The target is a Zn-ribbon domain-containing OB-fold protein from Hyphomicrobiales. Its binding site was mostly loop, formed by one stretch near the N-terminus and another near the C-terminus.

Target sequence: MPGKINLRDLEPMRPGLFEFDTEGRPIALVGGRCPSCGQITFPKRAACGKCPLDAGPDRHVLSTKGEIYSATVVHVPSGLGHAAPYAYGYVDLPADDARIFAPLFGLEGQAWRPGQKVKLVFAKIDAKALPDLLGYGFAPEEEVAQ

Starting antibody Fv: VH: QVQLTESGPGLVAPSQSLSITCTVSGFLLTQYRVHWVRQPPGKGLEWLVVILPTVAADYNSALKSRLSISKDNSKSQVFLKMNSLQTDDTAMYYCARSKTMDYWGQGTTLTVSS VL: DIELTQSPATLSVTPGDSVSLSCRASQSIDVRLHWYQQKSHESPRLLIKYASVLESGIPSRFSGSGSGTDFTLSINSVETEDFGMYFCQQSDDFPRTFGGGTKLEIK

This is the structural model for those sequences.
């Protein structure tokens, strides 16, 4: 990811998707937590999928460390400005007891393994001629990259 | 429906301070940035400041020493303060939202005159 | 600061004419250039974002092009409601800056 991108000057690809620090930098994803059963989802939904209550989920800041549940490498261009090849899949967030769909970065054609530790990252994305959107994904949890 | 509405004192004497308010509806200040932009009578647009969803701000460097911006998320209000007013601060003051300034208020006129 | 130079300062046309308005940046701003219309006694209205993306609700006779330092707003077959001021604005760096404007007026 380019080190010159000012993430605080990007607009979220969707309002309400991100938590920010006091300097305006993105630091986490925001999902929903059902106040009744505690189920956590991302993105935040209008209603809990398990409860008949109509109050809807509360705002929940998701943890940033996860584990690969499944992954796919795509060899055709996407409409989101991603160069092929790119990867996406489902990431388990153990601290939240949640599974989210996300882009995956950093292995450049190598296979992702179930259970592989990953961390949340943020990136500029372009979508259908709208540049400078703030997006997210997961990359290998760094133990060798200083 | 997205709306922004500016309100302010109208007339202020030189050397005093301006305090104007942008009241918003149809969106949350925790999700959208808000800019202040002014326009002297018959002239072009001058960007003043932006406040981000957090409370971080970026100021027009030429005016930074006289400007401050703050907000109250629960009241849906953004506040602009400008000190040491001079007659050339006379202008229409607008607030606008998002990076592209996709919605603007109707503006509030400030006249600085002795 | 990034300077935006708009030309011409005034453009006199008859309804039905097609016109182009220029905005030139003092340094590359990639596509981070936005166009606004301001009619007499009104607030600015966003027309084009990111050089070429038409804002929702804006008539298709408006279009934008360019990247880097040279940008153009085009109006195909000017209508009477199109007369007014046009401003460009850059979002590449702080401070945000506007061009000086082009007045589109009836001949």
């Amino acid at each position: 990811m380019p080190g010159k991108i000012n993430l605080r000057d990007l607009e979220p690809m969707r309002p309400g998707l991100f938590e920010f620090d006091t300097e305006g930098r993105p630091i986490a994803l925001v999902g929903g937590r059902c106040p009744s059963c505690g189920q956590i989802t991302f993105p935040k939904r209008a209603a809990c999928g398990k409860c008949p209550l109509d109050a809807g989920p509360d705002r929940h800041v998701l943890s940033t460390k996860g584990e690969i549940y499944s992954a796919t490498v795509v060899h055709v261009p996407s409409g989101l400005g991603h160069a092929a090849p790119y990867a996406y899949g489902y990431v388990d967030l153990p601290a939240d007891d949640a599974r989210i769909f996300a882009p995956l970065f950093g292995l450049e054609g190598q296979a992702w393994r179930p259970g592989q530790k990953v961390k949340l990252v943020f990136a500029k994305i372009d979508a259908k001629a709208l540049p400078d959107l703030l997006g997210y994904g997961f990359a290998p949890e760094e133990e060798v990259a200083q | 429906q997205v709306q922004l509405t500016e309100s302010g004192p109208g007339l202020v004497a030189p050397s005093q301070s301006l305090s104007i308010t942008c009241t918003v509806s149809g969106f949350l200040l925790t999700q959208y940035r808000v800019h202040w932009v002014r326009q002297p009578p018959g002239k072009g647009l001058e960007w003043l400041v932006v406040i981000l969803p957090t409370v971080a701000a970026d100021y027009n460097s030429a005016l930074k020493s006289r400007l401050s911006i703050s907000k109250d998320n629960s009241k849906s209000q953004v506040f602009l303060k400008m000190n040491s007013l001079q007659t050339d601060d006379t202008a229409m003051y607008y607030c606008a939202r998002s990076k592209t300034m996709d919605y603007w208020g109707q503006g509030t006129t400030l006249t600085v005159s002795s | 600061d990034i300077e935006l130079t708009q030309s011409p300062a005034t453009l006199s046309v008859t309804p039905g004419d097609s016109v182009s308005l220029s905005c030139r940046a003092s340094q590359s701003i990639d596509v981070r250039l936005h166009w606004y219309q301001q009619k007499s006694h009104e607030s600015p209205r966003l027309l084009i974002k990111y050089a070429s993306v038409l804002e929702s609700g804006i008539p298709s006779r408006f279009s934008g092009s360019g990247s880097g330092t040279d940008f153009t707003l085009s109006i195909n077959s000017v209508e009477t409601e199109d007369f007014g001021m046009y401003f460009c604005q850059q979002s590449d760096d702080f401070p945000r800056t506007f061009g000086g404007g082009t007045k589109l007026e009836i001949k």

HC and LC mark residues of the binder's heavy and light chains, each numbered sequentially rather than by an antibody scheme. The site offered acidic side chains at target D9, E11 and D132, a basic one at R8, and nonpolar surfaces such as P15, F20, L130 and P131. All structures were modeled, and the effects on binding are estimates that no experiment has tested.

## Step 1: HC L52R

HC L52, in CDR-H2, only grazed target R8 and G24. Changing it to arginine left predicted binding about the same, so the starting design was kept. The arginine lay near the like charge of target R8, while HC K99 gained a salt bridge to target D9 and lost its packing on E11. These effects may have offset one another.

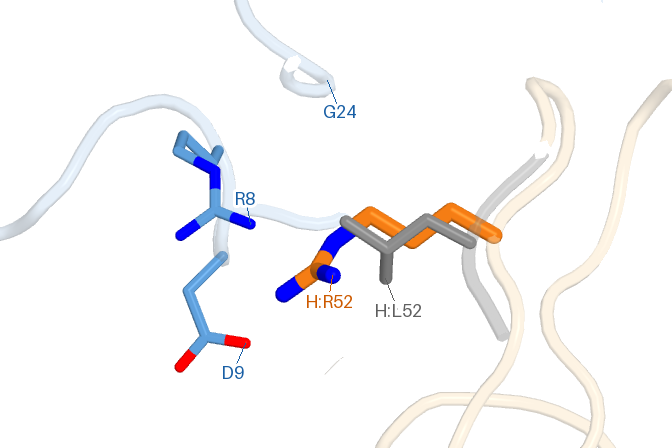
HC L52R is shown with the old side chain in gray, the new one in orange, and target R8, D9 and G24 in blue. Throughout, dashed lines are the polar contacts of just the one model drawn; some don't hold up in repeat predictions, and the text doesn't count them.

## Step 2: HC S98G

In CDR-H3, HC S98 lightly brushed target E11. Its replacement by glycine underperformed in silico. The variant could not be placed reliably on the target, so contacts offer no explanation, though glycine may have loosened the loop.

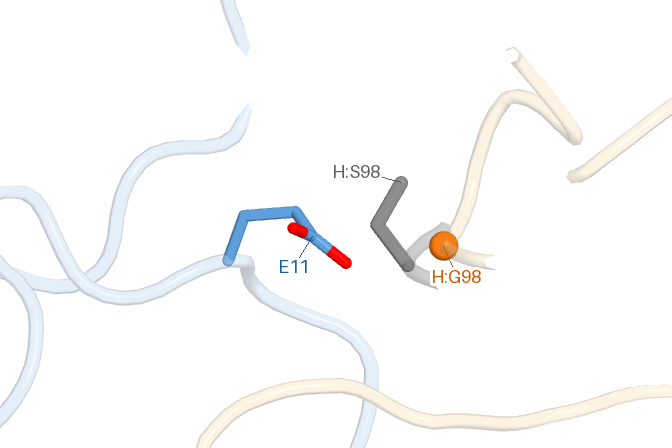
HC S98G is shown beside target E11.

## Step 3: HC R33H

HC R33, in CDR-H1, formed salt bridges with target D9 and E11. Histidine here was predicted to be harmless but no improvement, and was not kept. It packed on target E11 and hydrogen-bonded to it, including through the backbone. New packing of HC L52 on target R8 and a bridge from HC K99 to target D9 may also have made up for the lost charge pairs.

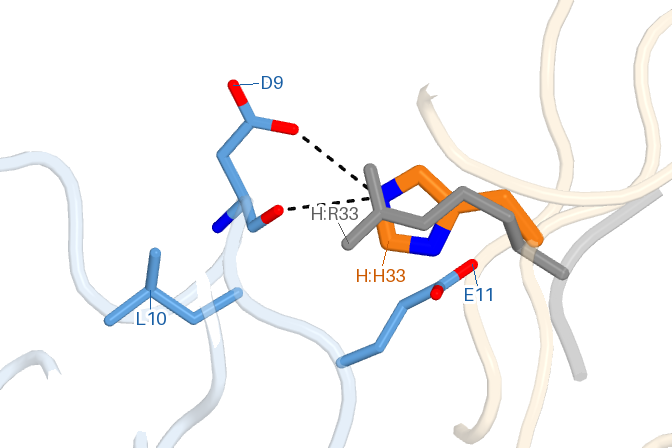
HC R33H is shown with target D9, L10 and E11, with the old binder laid onto the new pose.

## Step 4: HC R33G

Glycine removed the same side chain altogether, along with its bridges to target D9 and E11. The calculation was again about neutral, and arginine stayed. The binder shifted, bringing HC L28, Y32 and P53 against target P15, E11 and P12, respectively. That packing may have balanced the losses, which included the contacts of HC K99 with target E11 and the packing of LC R32 on target D132.

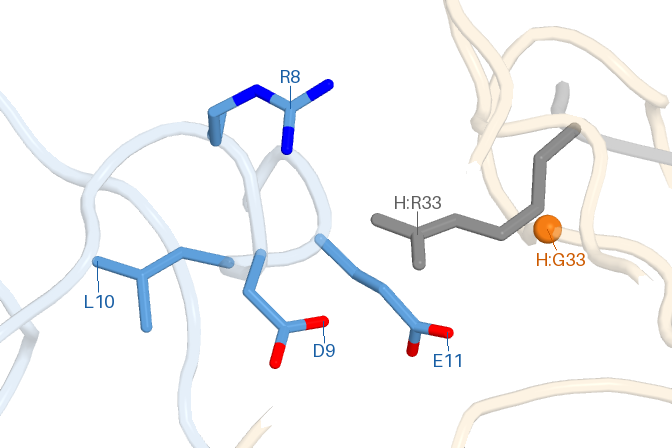
HC R33G is shown with target R8, D9, L10 and E11.

## Step 5: HC A56L

HC A56, a CDR-H2 residue resting against target E23, was enlarged to leucine. Predicted binding was weaker. No dependable arrangement of the complex emerged, but the spot may have had too little room for a branched side chain.

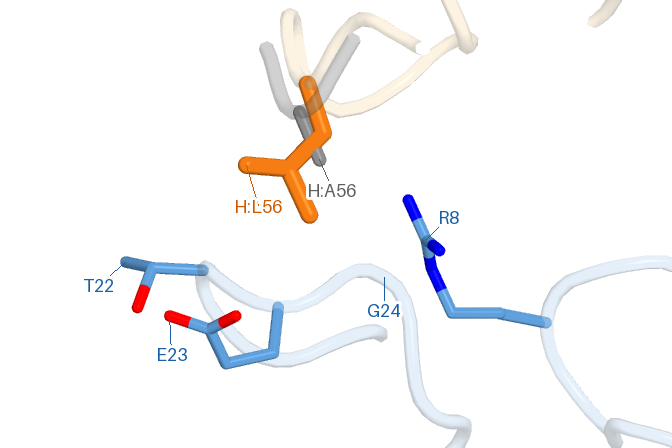
HC A56L is shown near target R8, T22, E23 and G24.

## Step 6: HC D58S

Serine replaced HC D58, the CDR-H2 partner in a salt bridge with target R8. The change was strongly disfavored by the calculation, and the binder's position became uncertain. A short, neutral side chain probably could not stand in for the carboxylate that had balanced this arginine.

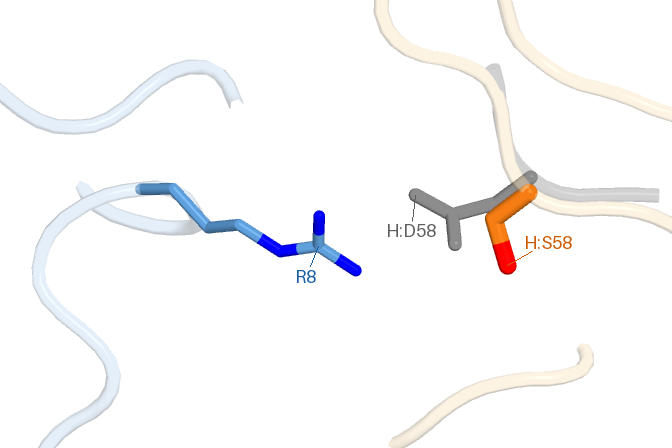
HC D58S is shown next to target R8.

## Step 7: LC Y50N

LC Y50, in CDR-L2, lay against target P131. Asparagine in its place was expected to reduce affinity. The new contacts could not be trusted, but aromatic rings pack well against proline, and a small amide likely offered a poorer surface.

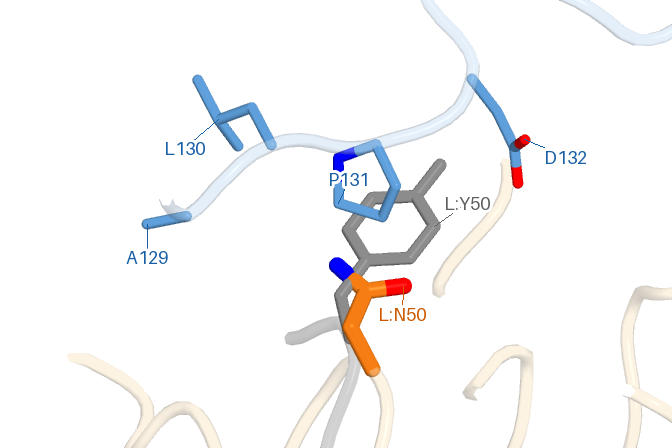
LC Y50N is shown with target A129, L130, P131 and D132.

## Step 8: HC R33W

HC R33, still bridging target D9 and E11, was changed to tryptophan. This variant underperformed by a wide margin in silico and had no well-defined placement. Since histidine and glycine had been tolerated, the bulk of the indole ring was a likelier cause than the loss of charge.

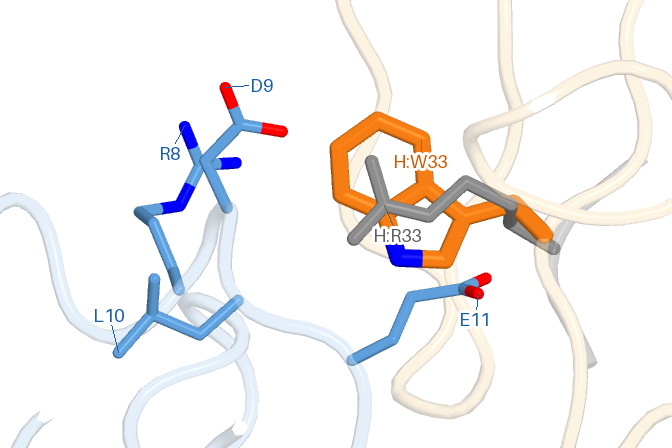
HC R33W is shown with target R8, D9, L10 and E11, with the variant laid onto the earlier design's pose.

## Step 9: LC R32K

LC R32, in CDR-L1, both packed against target D132 and formed a salt bridge with it. Lysine was predicted to be harmful, although it kept the charge. The modeled complex was unreliable, but arginine's longer reach and flat guanidinium group may have mattered.

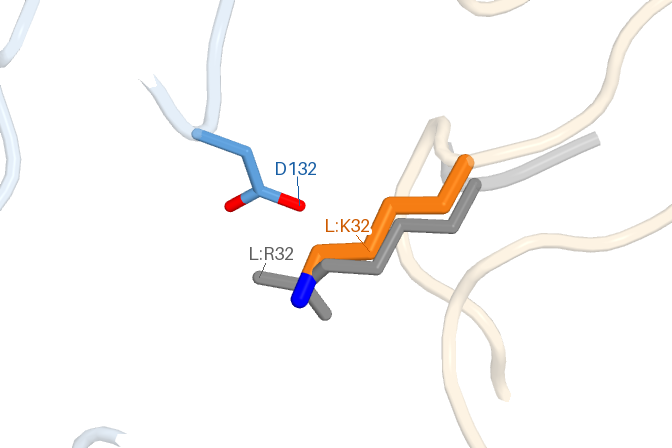
LC R32K is shown beside target D132.

## Step 10: LC Y50E

Glutamate took the place of LC Y50, the ring against target P131. Predicted binding was much weaker, with no clear binding geometry. Like asparagine, glutamate gave up the ring, and its negative charge near target D132 may explain the larger penalty.

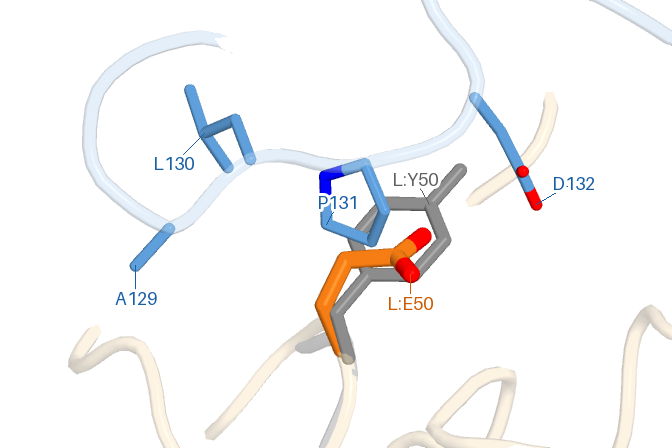
LC Y50E is shown with target A129 through D132, with the variant laid onto the earlier design's pose.

## Step 11: HC S98W

HC S98, in marginal contact with target E11, was changed to tryptophan. The calculation disfavored it and left its contacts unresolved. With both glycine and tryptophan faring worse, serine may have suited the shape of CDR-H3 by being small without being too flexible.

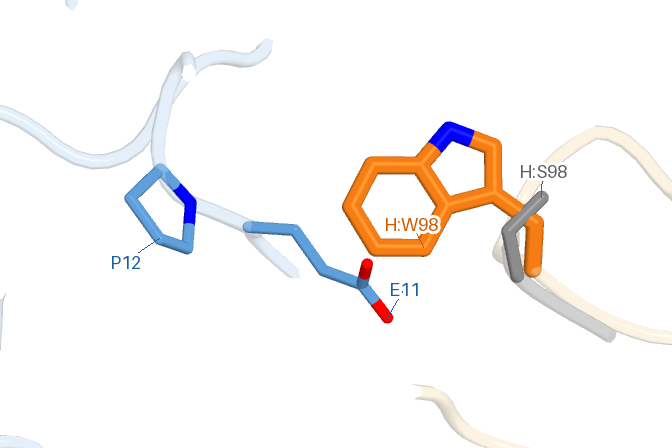
HC S98W is shown near target E11 and P12.

## Step 12: LC S91R

LC S91, in CDR-L3, just reached target D9. An arginine here was expected to reduce affinity greatly, and the model did not settle on a pose. Despite the acidic partners nearby, a long cation may have crowded a region already served by HC K99, LC R32 and LC R96.

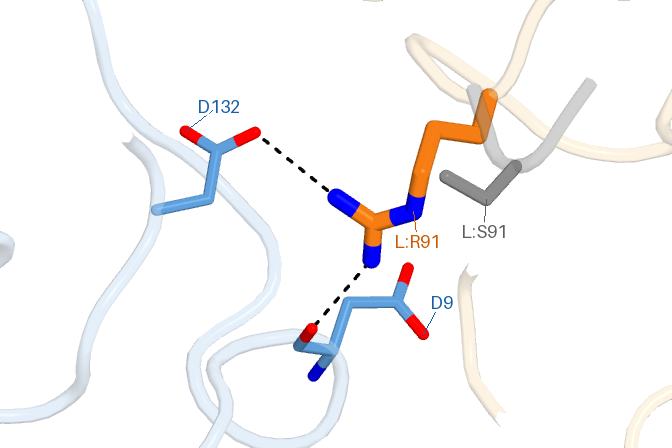
LC S91R is shown with target D9 and D132.

## Step 13: HC L52Y

Tyrosine replaced HC L52, which made only glancing contact with target R8 and G24. The variant outperformed the starting design in silico and became the best design so far. The tyrosine packed against target R8, while HC R33 added packing and a hydrogen bond to the backbone of target D9, and HC K99 gained a salt bridge to that aspartate. An aromatic ring probably complemented the target arginine better than leucine or a second positive charge had.

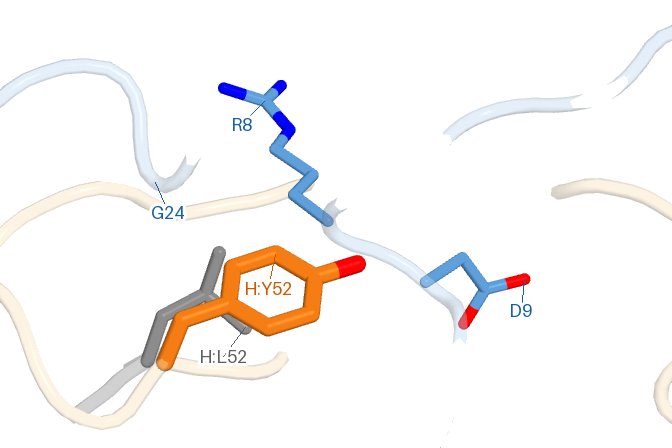
HC L52Y is shown with target R8, D9 and G24.

## Step 14: HC K99R

In the design carrying HC Y52, the CDR-H3 residue HC K99 bridged target D9 and D132 and had backbone-mediated hydrogen bonds with D9 and E11. Changing it to arginine was predicted to be helpful, and the change was carried forward.

Arginine kept those polar contacts and packed against all three acidic residues. Further packing appeared between HC Y52 and target D9, HC A56 and target R8, and LC Y50 and target D132. The broader guanidinium group likely filled this acidic patch more fully at the same charge.

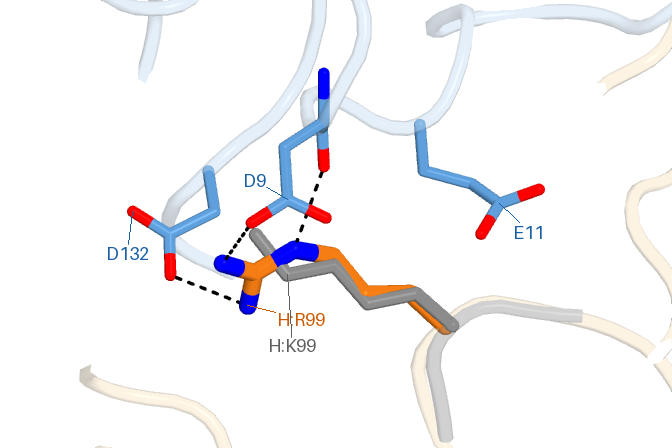
HC K99R is shown with target D9, E11 and D132.

## Step 15: LC R32L

In the best design so far, LC R32 packed and paired with target D132 but also sat near the positive charge of target K124. Leucine here was strongly disfavored by the calculation, and no credible pose was found. Any relief from repulsion was apparently outweighed by losing the salt bridge. Together with the lysine result, this suggested that both charge and shape counted.

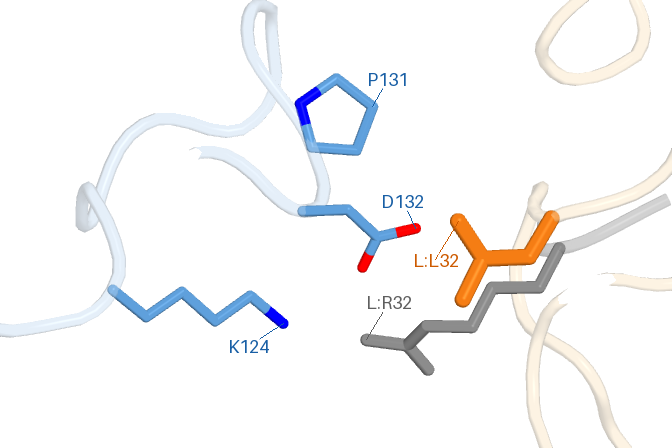
LC R32L is shown near target K124, P131 and D132.

## Step 16: HC P53Y

HC P53, in CDR-H2, had no consistent contact with the target. With tyrosine there, predicted binding was much stronger than for the best design so far, and the change was kept.

The ring lay against target P12 and F20. Along the same loop, HC T54 hydrogen-bonded to the backbone of target D21, HC V55 packed against target T22, and the backbone of HC A57 hydrogen-bonded to target R8, although HC Y52 lost its packing on target D9. The gain may have come both from covering a nonpolar patch and from letting the loop settle without proline's constraint.

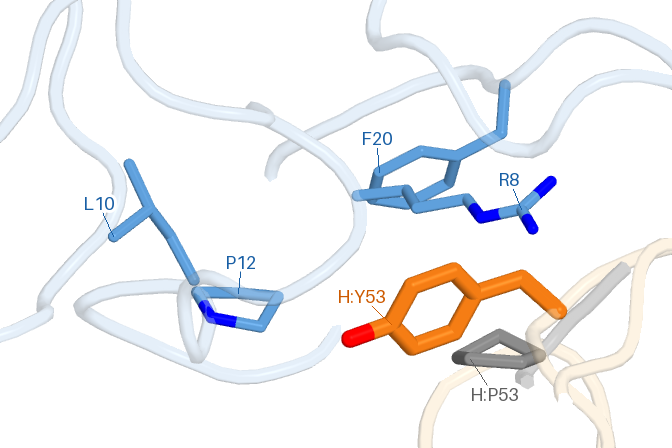
HC P53Y is shown with target R8, L10, P12 and F20.

## The resulting design

The best design overall combined HC L52Y, HC P53Y and HC K99R with an unchanged light chain. It far outperformed the starting design in silico, and its interface was modeled with confidence.

Final sequence: VH: QVQLTESGPGLVAPSQSLSITCTVSGFLLTQYRVHWVRQPPGKGLEWLVVIYYTVAADYNSALKSRLSISKDNSKSQVFLKMNSLQTDDTAMYYCARSRTMDYWGQGTTLTVSS VL: DIELTQSPATLSVTPGDSVSLSCRASQSIDVRLHWYQQKSHESPRLLIKYASVLESGIPSRFSGSGSGTDFTLSINSVETEDFGMYFCQQSDDFPRTFGGGTKLEIK

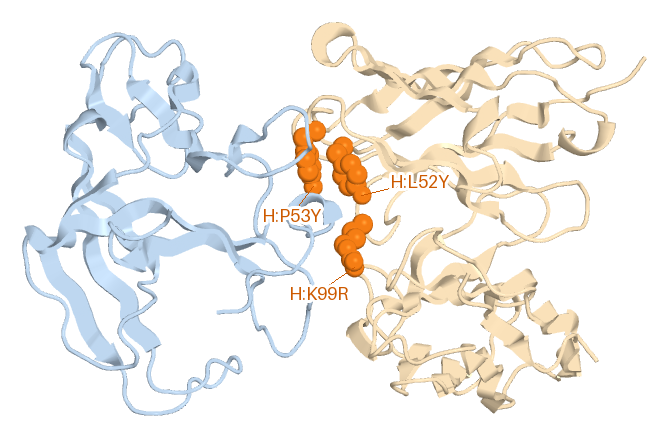
The final complex is shown with the target in pale blue, the binder in pale orange, and the changed side chains as orange spheres.

## What this target wants from a binder

The predictions favored arginines facing the acidic patch: HC R99 against target D9, E11 and D132, and LC R32 against target D132. Lysine did less well at both positions. They also favored an acid at HC 58 to pair with target R8, and tyrosine rings at HC 52 against target R8, at HC 53 against target P12 and F20, and at LC 50 against target P131.

Not every salt bridge was essential, since HC 33 accepted histidine or glycine in the starting design. The calculations argued against large side chains at HC 33 when that meant tryptophan, against replacing the small residues at HC 56, HC 98 and LC 91 with bulky ones, and against glycine at HC 98. They also warned against removing the charge at HC 58 or LC 32, and against trading the LC 50 ring for a small polar group or, above all, an acid.